The binder covers a mixed surface on large ribosomal subunit protein uL23: a hydrophobic patch where helices meet strands, the end of the chain beside it, and a loop rich in lysine and arginine. The binder is an 81-residue miniprotein that makes most of its contacts through its second helix. Nothing here was measured in an experiment; structures and binding outcomes alike are computational predictions.

Target sequence: MNEPYDIIDTVRLTEKATLLAEKENKYVFRVKPHANKTQIKQAIERLFKKTVVAVNTCNYAGKKKRERTAAFGHKSDWKKAIVTLKAGDKIELA

Starting binder: SMAARLKRRIRRLRRIIRALRRRINIVERMLDEIARIGSDALDDMEDRLDRIKDGLAERRFRTNVALNETIRMLAAVEANQ

Structure prediction before any mutation:
Amino acid sequence: MNEPYDIIDTVRLTEKATLLAEKENKYVFRVKPHANKTQIKQAIERLFKKTVVAVNTCNYAGKKKRERTAAFGHKSDWKKAIVTLKAGDKIELA
Amino acid sequence: SMAARLKRRIRRLRRIIRALRRRINIVERMLDEIARIGSDALDDMEDRLDRIKDGLAERRFRTNVALNETIRMLAAVEANQ
Repeated sequence: MNEPYDIIDTVRLTEKATLLAEKENKYVFRVKPHANKTQIKQAIERLFKKTVVAVNTCNYAGKKKRERTAAFGHKSDWKKAIVTLKAGDKIELA
Repeated sequence: SMAARLKRRIRRLRRIIRALRRRINIVERMLDEIARIGSDALDDMEDRLDRIKDGLAERRFRTNVALNETIRMLAAVEANQ
């Protein structure tokens, strides 16, 4: 069962992201690296009760951490999701 | 009234989110400085700060969800006035 918080890690609140929300109704989220567009759409719609009309994603490699004591390396890979809401739908993110 | 209660809750949630963002900004600046120094001796501190930042970001996000829910509730109440 895919809980929305298992898909969406957090929101990005950069100046560019703020302008996208104001000007284009696009919202930027950090999501799990293996989340697909359908999972992201469903998660946002459940969390905010808004209609998603588009999802665009981009993968980023996490920074490799220096060796310490762990047998396995830690990966902080992440995915950026740009979510477009239906005209008239808005989310307040601070 | 219900609307006044919801408006007070919205103001409170916005204050909480702003406070969380300020704490995240502080931790981000500390992490930027650790990256600039580039010393392996700071690896444990960097890991701790990363975990703190992640917890604050998760709390901020969940609070943003609650804020939007409260905004929706207020809109519904005002539409019935």

Each variant is made from the best design so far, the incumbent, and compared with it. Edits always refer to binder residues.

## Variant 1

The predicted annotation for Asp44Glu with Asn68His is strongly affinity-reducing. Binder Asn68, on helix 2, rests against target Phe48, Ile91 and Glu92 and hydrogen-bonds to the Glu92 backbone. Histidine loses that bond, and both it and binder Leu67 lose their packing against Glu92. Position 44 makes no lasting contact either way, so a poorly fitting histidine ring is the likelier cause. The starting design remains the incumbent.

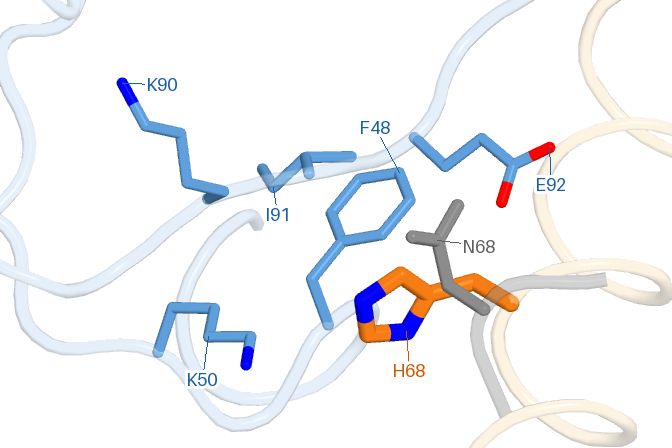
Asn68His beside target Phe48, Ile91 and Glu92, with the old side chain gray, the new one orange and target residues blue. Dashes in these pictures mark polar contacts in a single prediction; only those that persist from model to model count as bonds in the text.

## Variant 2

The expected effect of Phe61Ala with Arg72Glu on affinity is severely detrimental. Binder Phe61 nestles among target Tyr5, Ile8, Thr10, Val11, Phe29, Leu47 and Phe48. Further along helix 2, Arg72 hydrogen-bonds to the target's Phe48 backbone and lies against its Lys49. Alanine cannot fill the ring's space and glutamate cannot donate that bond, so either could explain why the variant has no reliable bound pose. Both edits are dropped.

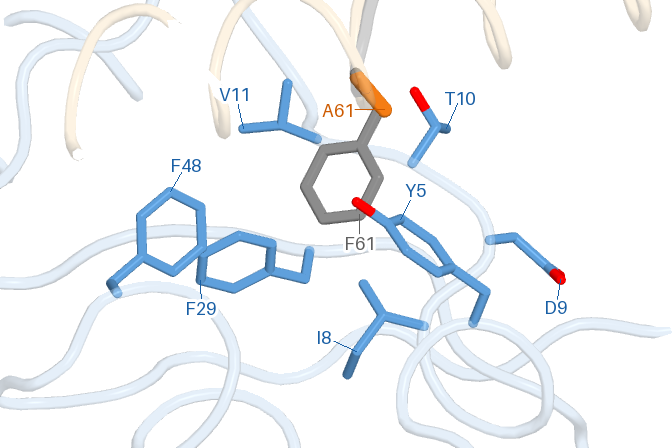
Phe61Ala, overlaid on the incumbent's pose, among target Tyr5, Ile8, Val11, Phe29 and Phe48.

## Variant 3

Ala57Thr and Arg72Lys, placed in the incumbent, shift predicted binding very unfavorably. No dependable pose emerges, and neither edit stays. Lysine keeps the charge but may miss arginine's bond to the target backbone, while branched threonine may crowd target Thr10, which binder Ala57 only grazes.

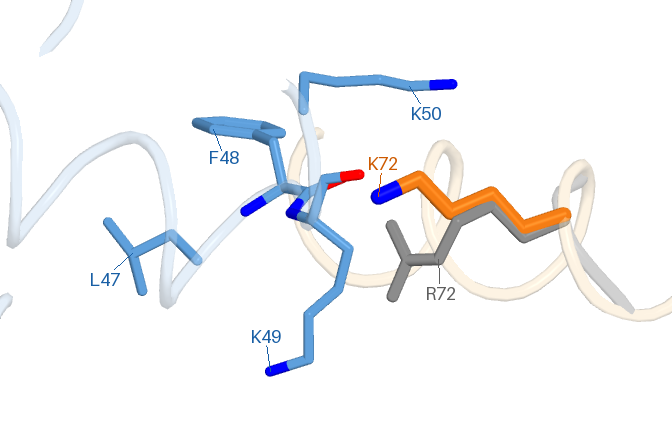
Arg72Lys, overlaid on the incumbent's pose, near target Phe48 and Lys49.

## Variant 4

The Gly38Lys and Arg72Glu substitutions greatly reduce modelled affinity for the target. The binder's placement again becomes uncertain as position 72 loses its hydrogen-bond donor. Binder Gly38 has no stable target contact, but replacing a loop glycine could also strain the fold. The incumbent stands.

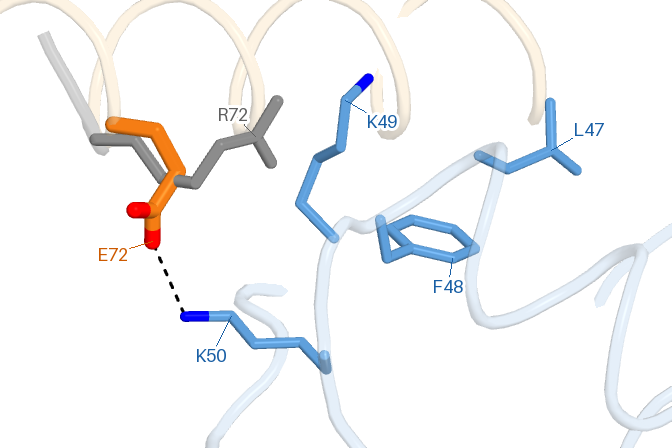
Arg72Glu beside target Leu47, Phe48, Lys49 and Lys50.

## Variant 5

Arg14Lys with Ser39Tyr is annotated as roughly affinity-neutral in the prediction. On binder helix 1, Arg14 forms a salt bridge with target Glu92, whereas lysine only brushes Glu92 and nearby Ala94. Loop position 39 stays out of steady contact. Binder Asp47 and Asp50 also lose their bridges to target Lys65, suggesting that these charge pairs are dispensable. Neither edit is adopted.

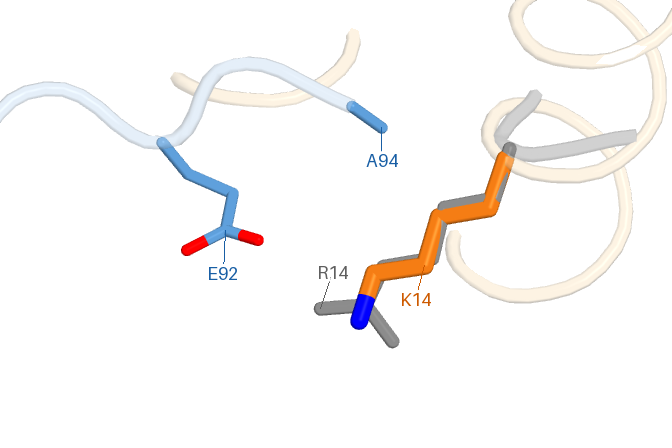
Arg14Lys near target Glu92 and Ala94.

## Variant 6

The computed effect of Leu67Gly with Arg72Glu on affinity is highly detrimental. Glycine removes the side chain that leans on target Glu92 and tends to destabilize helices. The binder finds no convincing pose, but that happens in the earlier Arg72Glu variants too, so glycine's share is unknown. The pair is discarded.

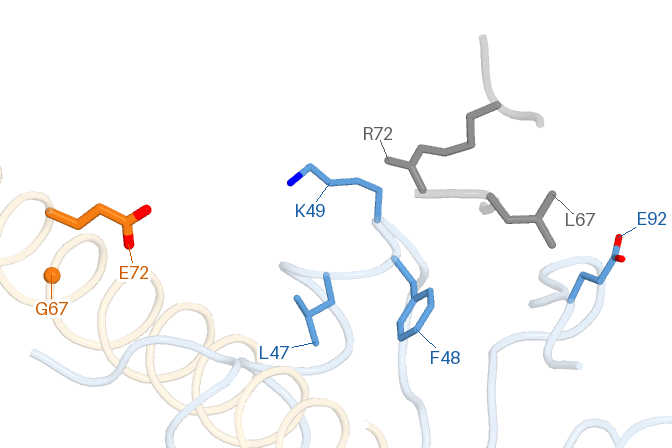
Arg72Glu and Leu67Gly, overlaid on the incumbent's pose, with target Phe48, Lys49 and Glu92.

## Variant 7

In the incumbent, Arg62Leu and Arg72Ile shift modelled binding unfavorably. Leucine preserves helix 2's contact with target Tyr5. Isoleucine still meets target Lys49, but its hydrocarbon side chain cannot bond to the neighboring Phe48 backbone. That loss plausibly contributes, and binder Asp50 also loses its bridge to target Lys65. Neither edit is kept.

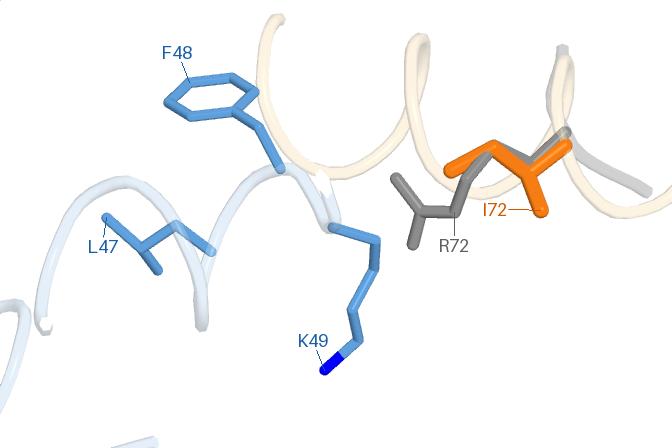
Arg72Ile beside target Leu47, Phe48 and Lys49.

## Variant 8

The Asp44Gln and Arg62Phe substitutions sharply reduce predicted affinity. An aromatic ring might seem a natural partner for target Tyr5, yet the complex can no longer be placed reliably. Since binder Asp44 has no steady contact, suspicion falls on exchanging a flexible, charged arginine for a rigid ring. The incumbent is unchanged.

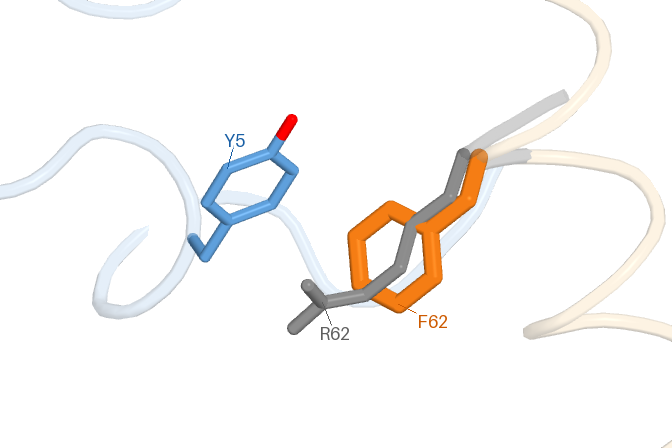
Arg62Phe next to target Tyr5.

## Variant 9

The computed annotation for Phe61Tyr with Asn68Tyr is strongly affinity-reducing. One edit brings a hydroxyl to the largely hydrophobic patch; the other replaces the small amide bonded to target Glu92 with a bulky ring. Either could account for the lack of a well-defined pose, and both are set aside.

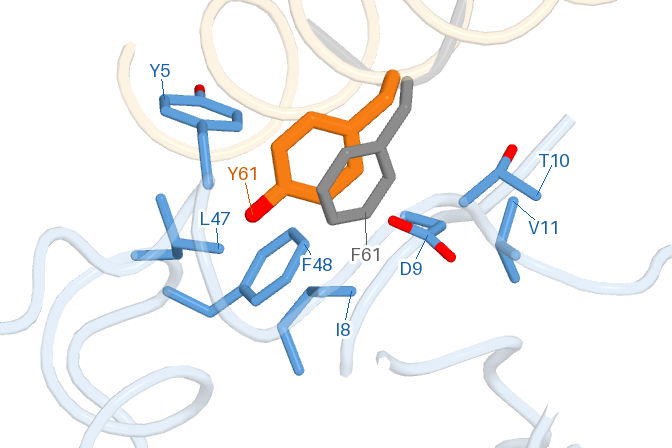
Phe61Tyr, overlaid on the incumbent's pose, among target Tyr5, Ile8, Val11, Leu47 and Phe48.

## Variant 10

The expected effect of Arg14Lys with Glu58Lys on affinity is beneficial. Binder Lys14 again gives up the bridge to target Glu92. On helix 2, Glu58 has no lasting contact, while Lys58 lightly touches target Asp9 and Thr10. Binder Asp43 stops packing against target Arg66, and binder Asp50 loses its bridge to target Lys65.

Because Arg14Lys also appears in a neutral pair, the charge reversal near target Asp9 is the likelier source of the gain, though it is not tested alone. Both edits enter the new incumbent.

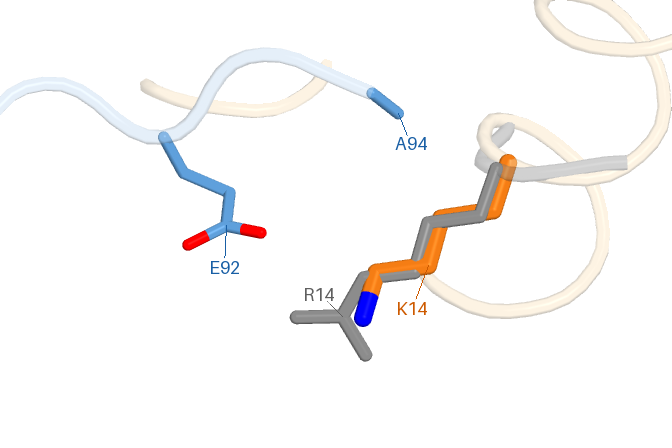
Arg14Lys with target Glu92 and Ala94.

## Variant 11

Arg60Gln, when placed in the incumbent, favorably shifts predicted binding to the target. Both side chains reach from helix 2 to target Leu13, but glutamine adds a hydrogen bond to target Thr10. Binder Lys14 and Val65 also settle against target Glu92 and Tyr5, respectively. This lone edit earns the credit, perhaps because a shorter, neutral side chain lets the helix seat better. It is carried forward.

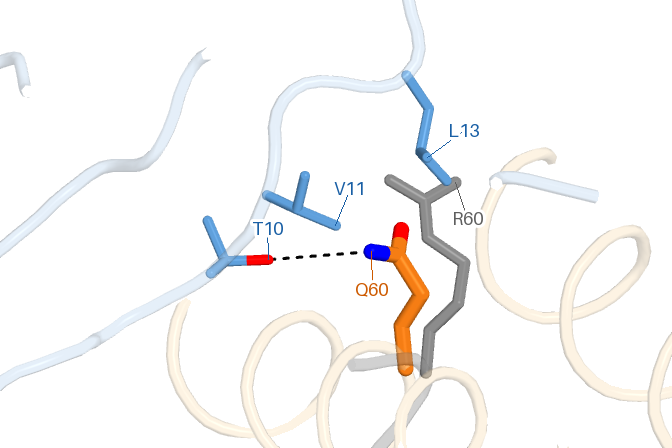
Arg60Gln beside target Thr10, Val11 and Leu13.

## Variant 12

The Arg21Phe and Arg62Ile substitutions greatly reduce computed affinity. In the incumbent, Arg21 on helix 1 lies against target Leu13 and hydrogen-bonds to its backbone. Phenylalanine cannot make that bond, and branched isoleucine may suit target Tyr5 poorly. With no trustworthy pose, these remain guesses. Both edits are rejected.

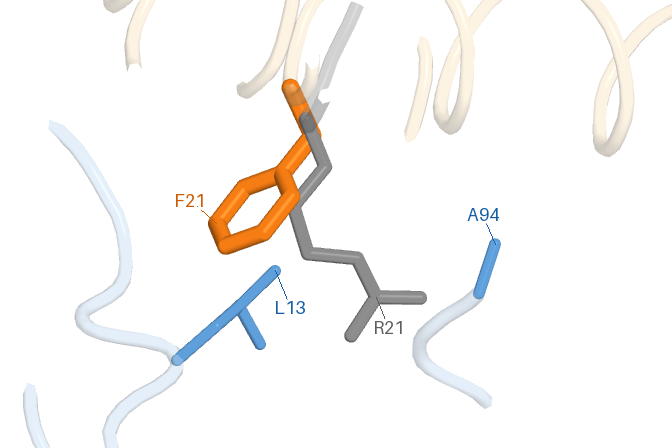
Arg21Phe near target Leu13 and Ala94.

## Variant 13

The predicted annotation for Arg21Gln with Asp40Glu is about affinity-neutral. Binder Gln21 loses the backbone bond and only skims target Leu13, while loop position 40, previously unengaged, now meets target Arg66. Binder Lys14 and Asn64 gain polar contacts with target Glu92, but binder Gln60 loses its hydrogen bond and binder Lys58 nears the like-charged target Lys32. Gains and losses may cancel, and the incumbent stays.

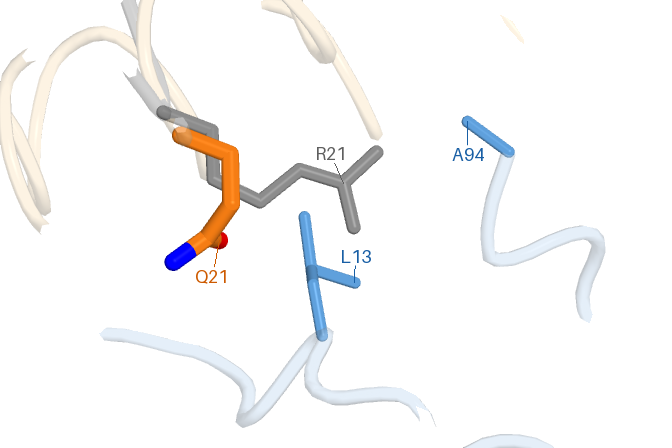
Arg21Gln near target Leu13 and Ala94.

## Variant 14

The modelled effect of Arg21Val with Gln60Glu on affinity is severely detrimental. Both original side chains contact target Leu13. Valine is short and nonpolar, and glutamate puts a negative charge where a neutral amide bonds to target Thr10, not far from target Asp9. Either might explain why the pose becomes uncertain. Neither is retained.

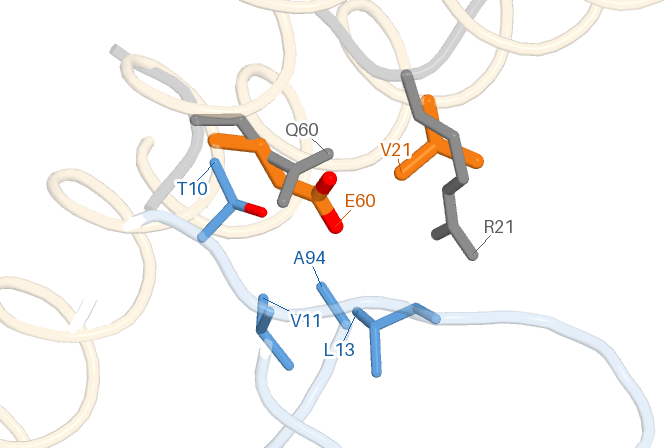
Gln60Glu and Arg21Val with target Thr10, Val11, Leu13 and Ala94.

## Variant 15

Arg21Gln, placed alone in the incumbent, leaves predicted binding about where it was. Contact with target Leu13 fades, and the polar contacts rearrange as in variant 13. Arginine's backbone bond therefore looks replaceable, so its loss alone is unlikely to explain variants 12 and 14. The incumbent keeps Arg21.

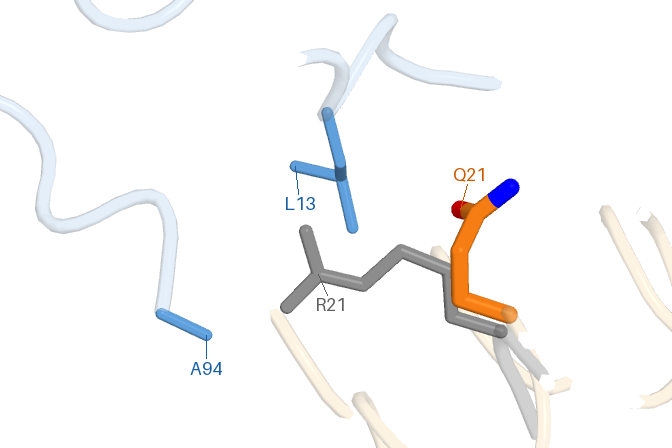
Arg21Gln alongside target Leu13 and Ala94.

## Variant 16

The Arg18Leu and Asp40Gln substitutions steeply reduce expected affinity. Position 18, on helix 1, loses a faint touch on target Ala94, while binder Gln40 begins to graze target Arg66, Arg68 and Phe72. The other changes match those of the neutral variant 13, so the contacts do not explain this drop. The pair is dropped.

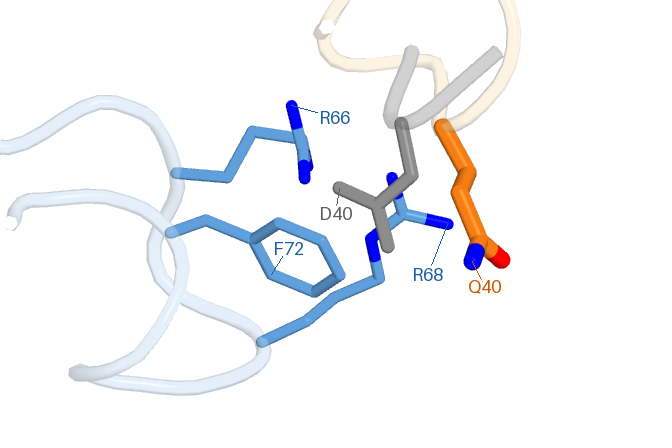
Asp40Gln near target Arg66, Arg68 and Phe72.

## Variant 17

Asn64Lys is annotated as strongly affinity-reducing in the prediction. Binder Asn64, on helix 2, loosely borders target Val11, Leu13, Phe48 and the last three residues of that chain. Lysine reaches target Ala94 and bonds to its backbone, but the pose shifts, and binder Lys14, Ile17 and Arg21 lose their packing. A long, charged side chain apparently fits this mostly nonpolar site badly, despite the new bond. The incumbent holds.

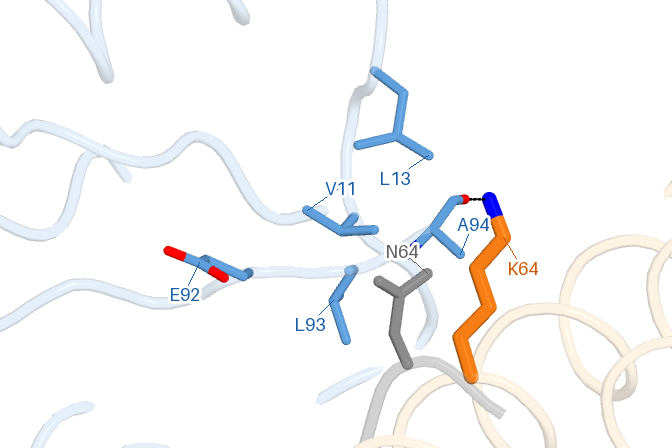
Asn64Lys among target Val11, Leu13, Glu92, Leu93 and Ala94.

## Variant 18

The computed effect of Asp54Ile with Asn64Val on affinity is beneficial. Valine turns asparagine's loose contacts into packing against target Phe48, and position 54, previously unengaged on helix 2, now brushes target Arg30. Binder Lys14 bridges to target Glu92 and binder Leu67 meets target Ala94, although binder Gln60 loses its hydrogen bond. A compact hydrophobe at 64 is a plausible cause, but the edits are not separated. Both join the incumbent.

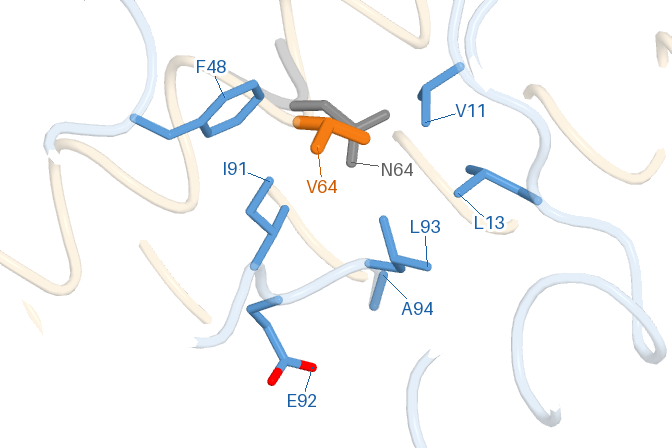
Asn64Val among target Val11, Leu13, Phe48 and Leu93.

## Variant 19

Arg18Leu and Val64His, placed in the incumbent, shift expected binding unfavorably. Position 18 just reaches target Ala94 either way. Histidine trades valine's contact with target Phe48 for target Val11, Leu13 and Leu93, and the backbone of binder Ala57 gains a hydrogen bond to target Thr10. Leaving Phe48 may outweigh those additions, but Arg18Leu also appears in the unfavorable variant 16 and could be responsible. Neither edit is kept.

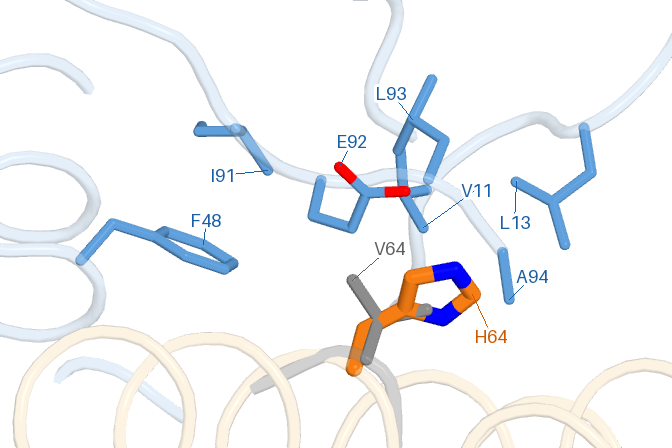
Val64His among target Val11, Leu13, Phe48 and Leu93.

## What the predictions favor

The best design is variant 18, which carries Arg14Lys, Asp54Ile, Glu58Lys, Arg60Gln and Asn64Val. Its predicted binding is far better than that of the start, and its interface is modelled with confidence.

Final binder: SMAARLKRRIRRLKRIIRALRRRINIVERMLDEIARIGSDALDDMEDRLDRIKIGLAKRQFRTVVALNETIRMLAAVEANQ

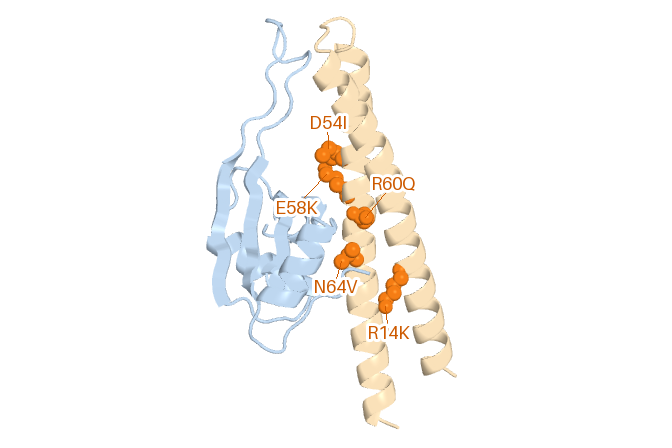
The whole final complex, with the target pale blue, the binder pale orange and side chains that differ from the start as orange spheres.

The predictions favor a hydrophobic center on binder helix 2, with Phe61 in the patch around target Tyr5, Val11 and Phe48, and compact Val64 and Val65 beside it. They also favor hydrogen-bond donors that reach the target's backbone: binder Asn68 to target Glu92, and binder Arg72 to target Phe48.

Around that center, the preferred binder has neutral glutamine at 60 against target Leu13, lysine at 58 beside target Asp9, and arginine at 62 on target Tyr5. Binder Lys14, Ile17, Leu67 and Ile71 cover the end of the target chain. Salt bridges to the target's basic loop seem less important, and binder position 21 accepts arginine or glutamine.

The clearest thing to avoid is lysine at binder position 64. On the weaker evidence of paired edits, the predictions also disfavor shrinking Phe61 or giving it a hydroxyl, rings at 68, hydrophobic replacements at 62, glutamate at 60, leucine at 18, and every tested substitute for Arg72, even lysine.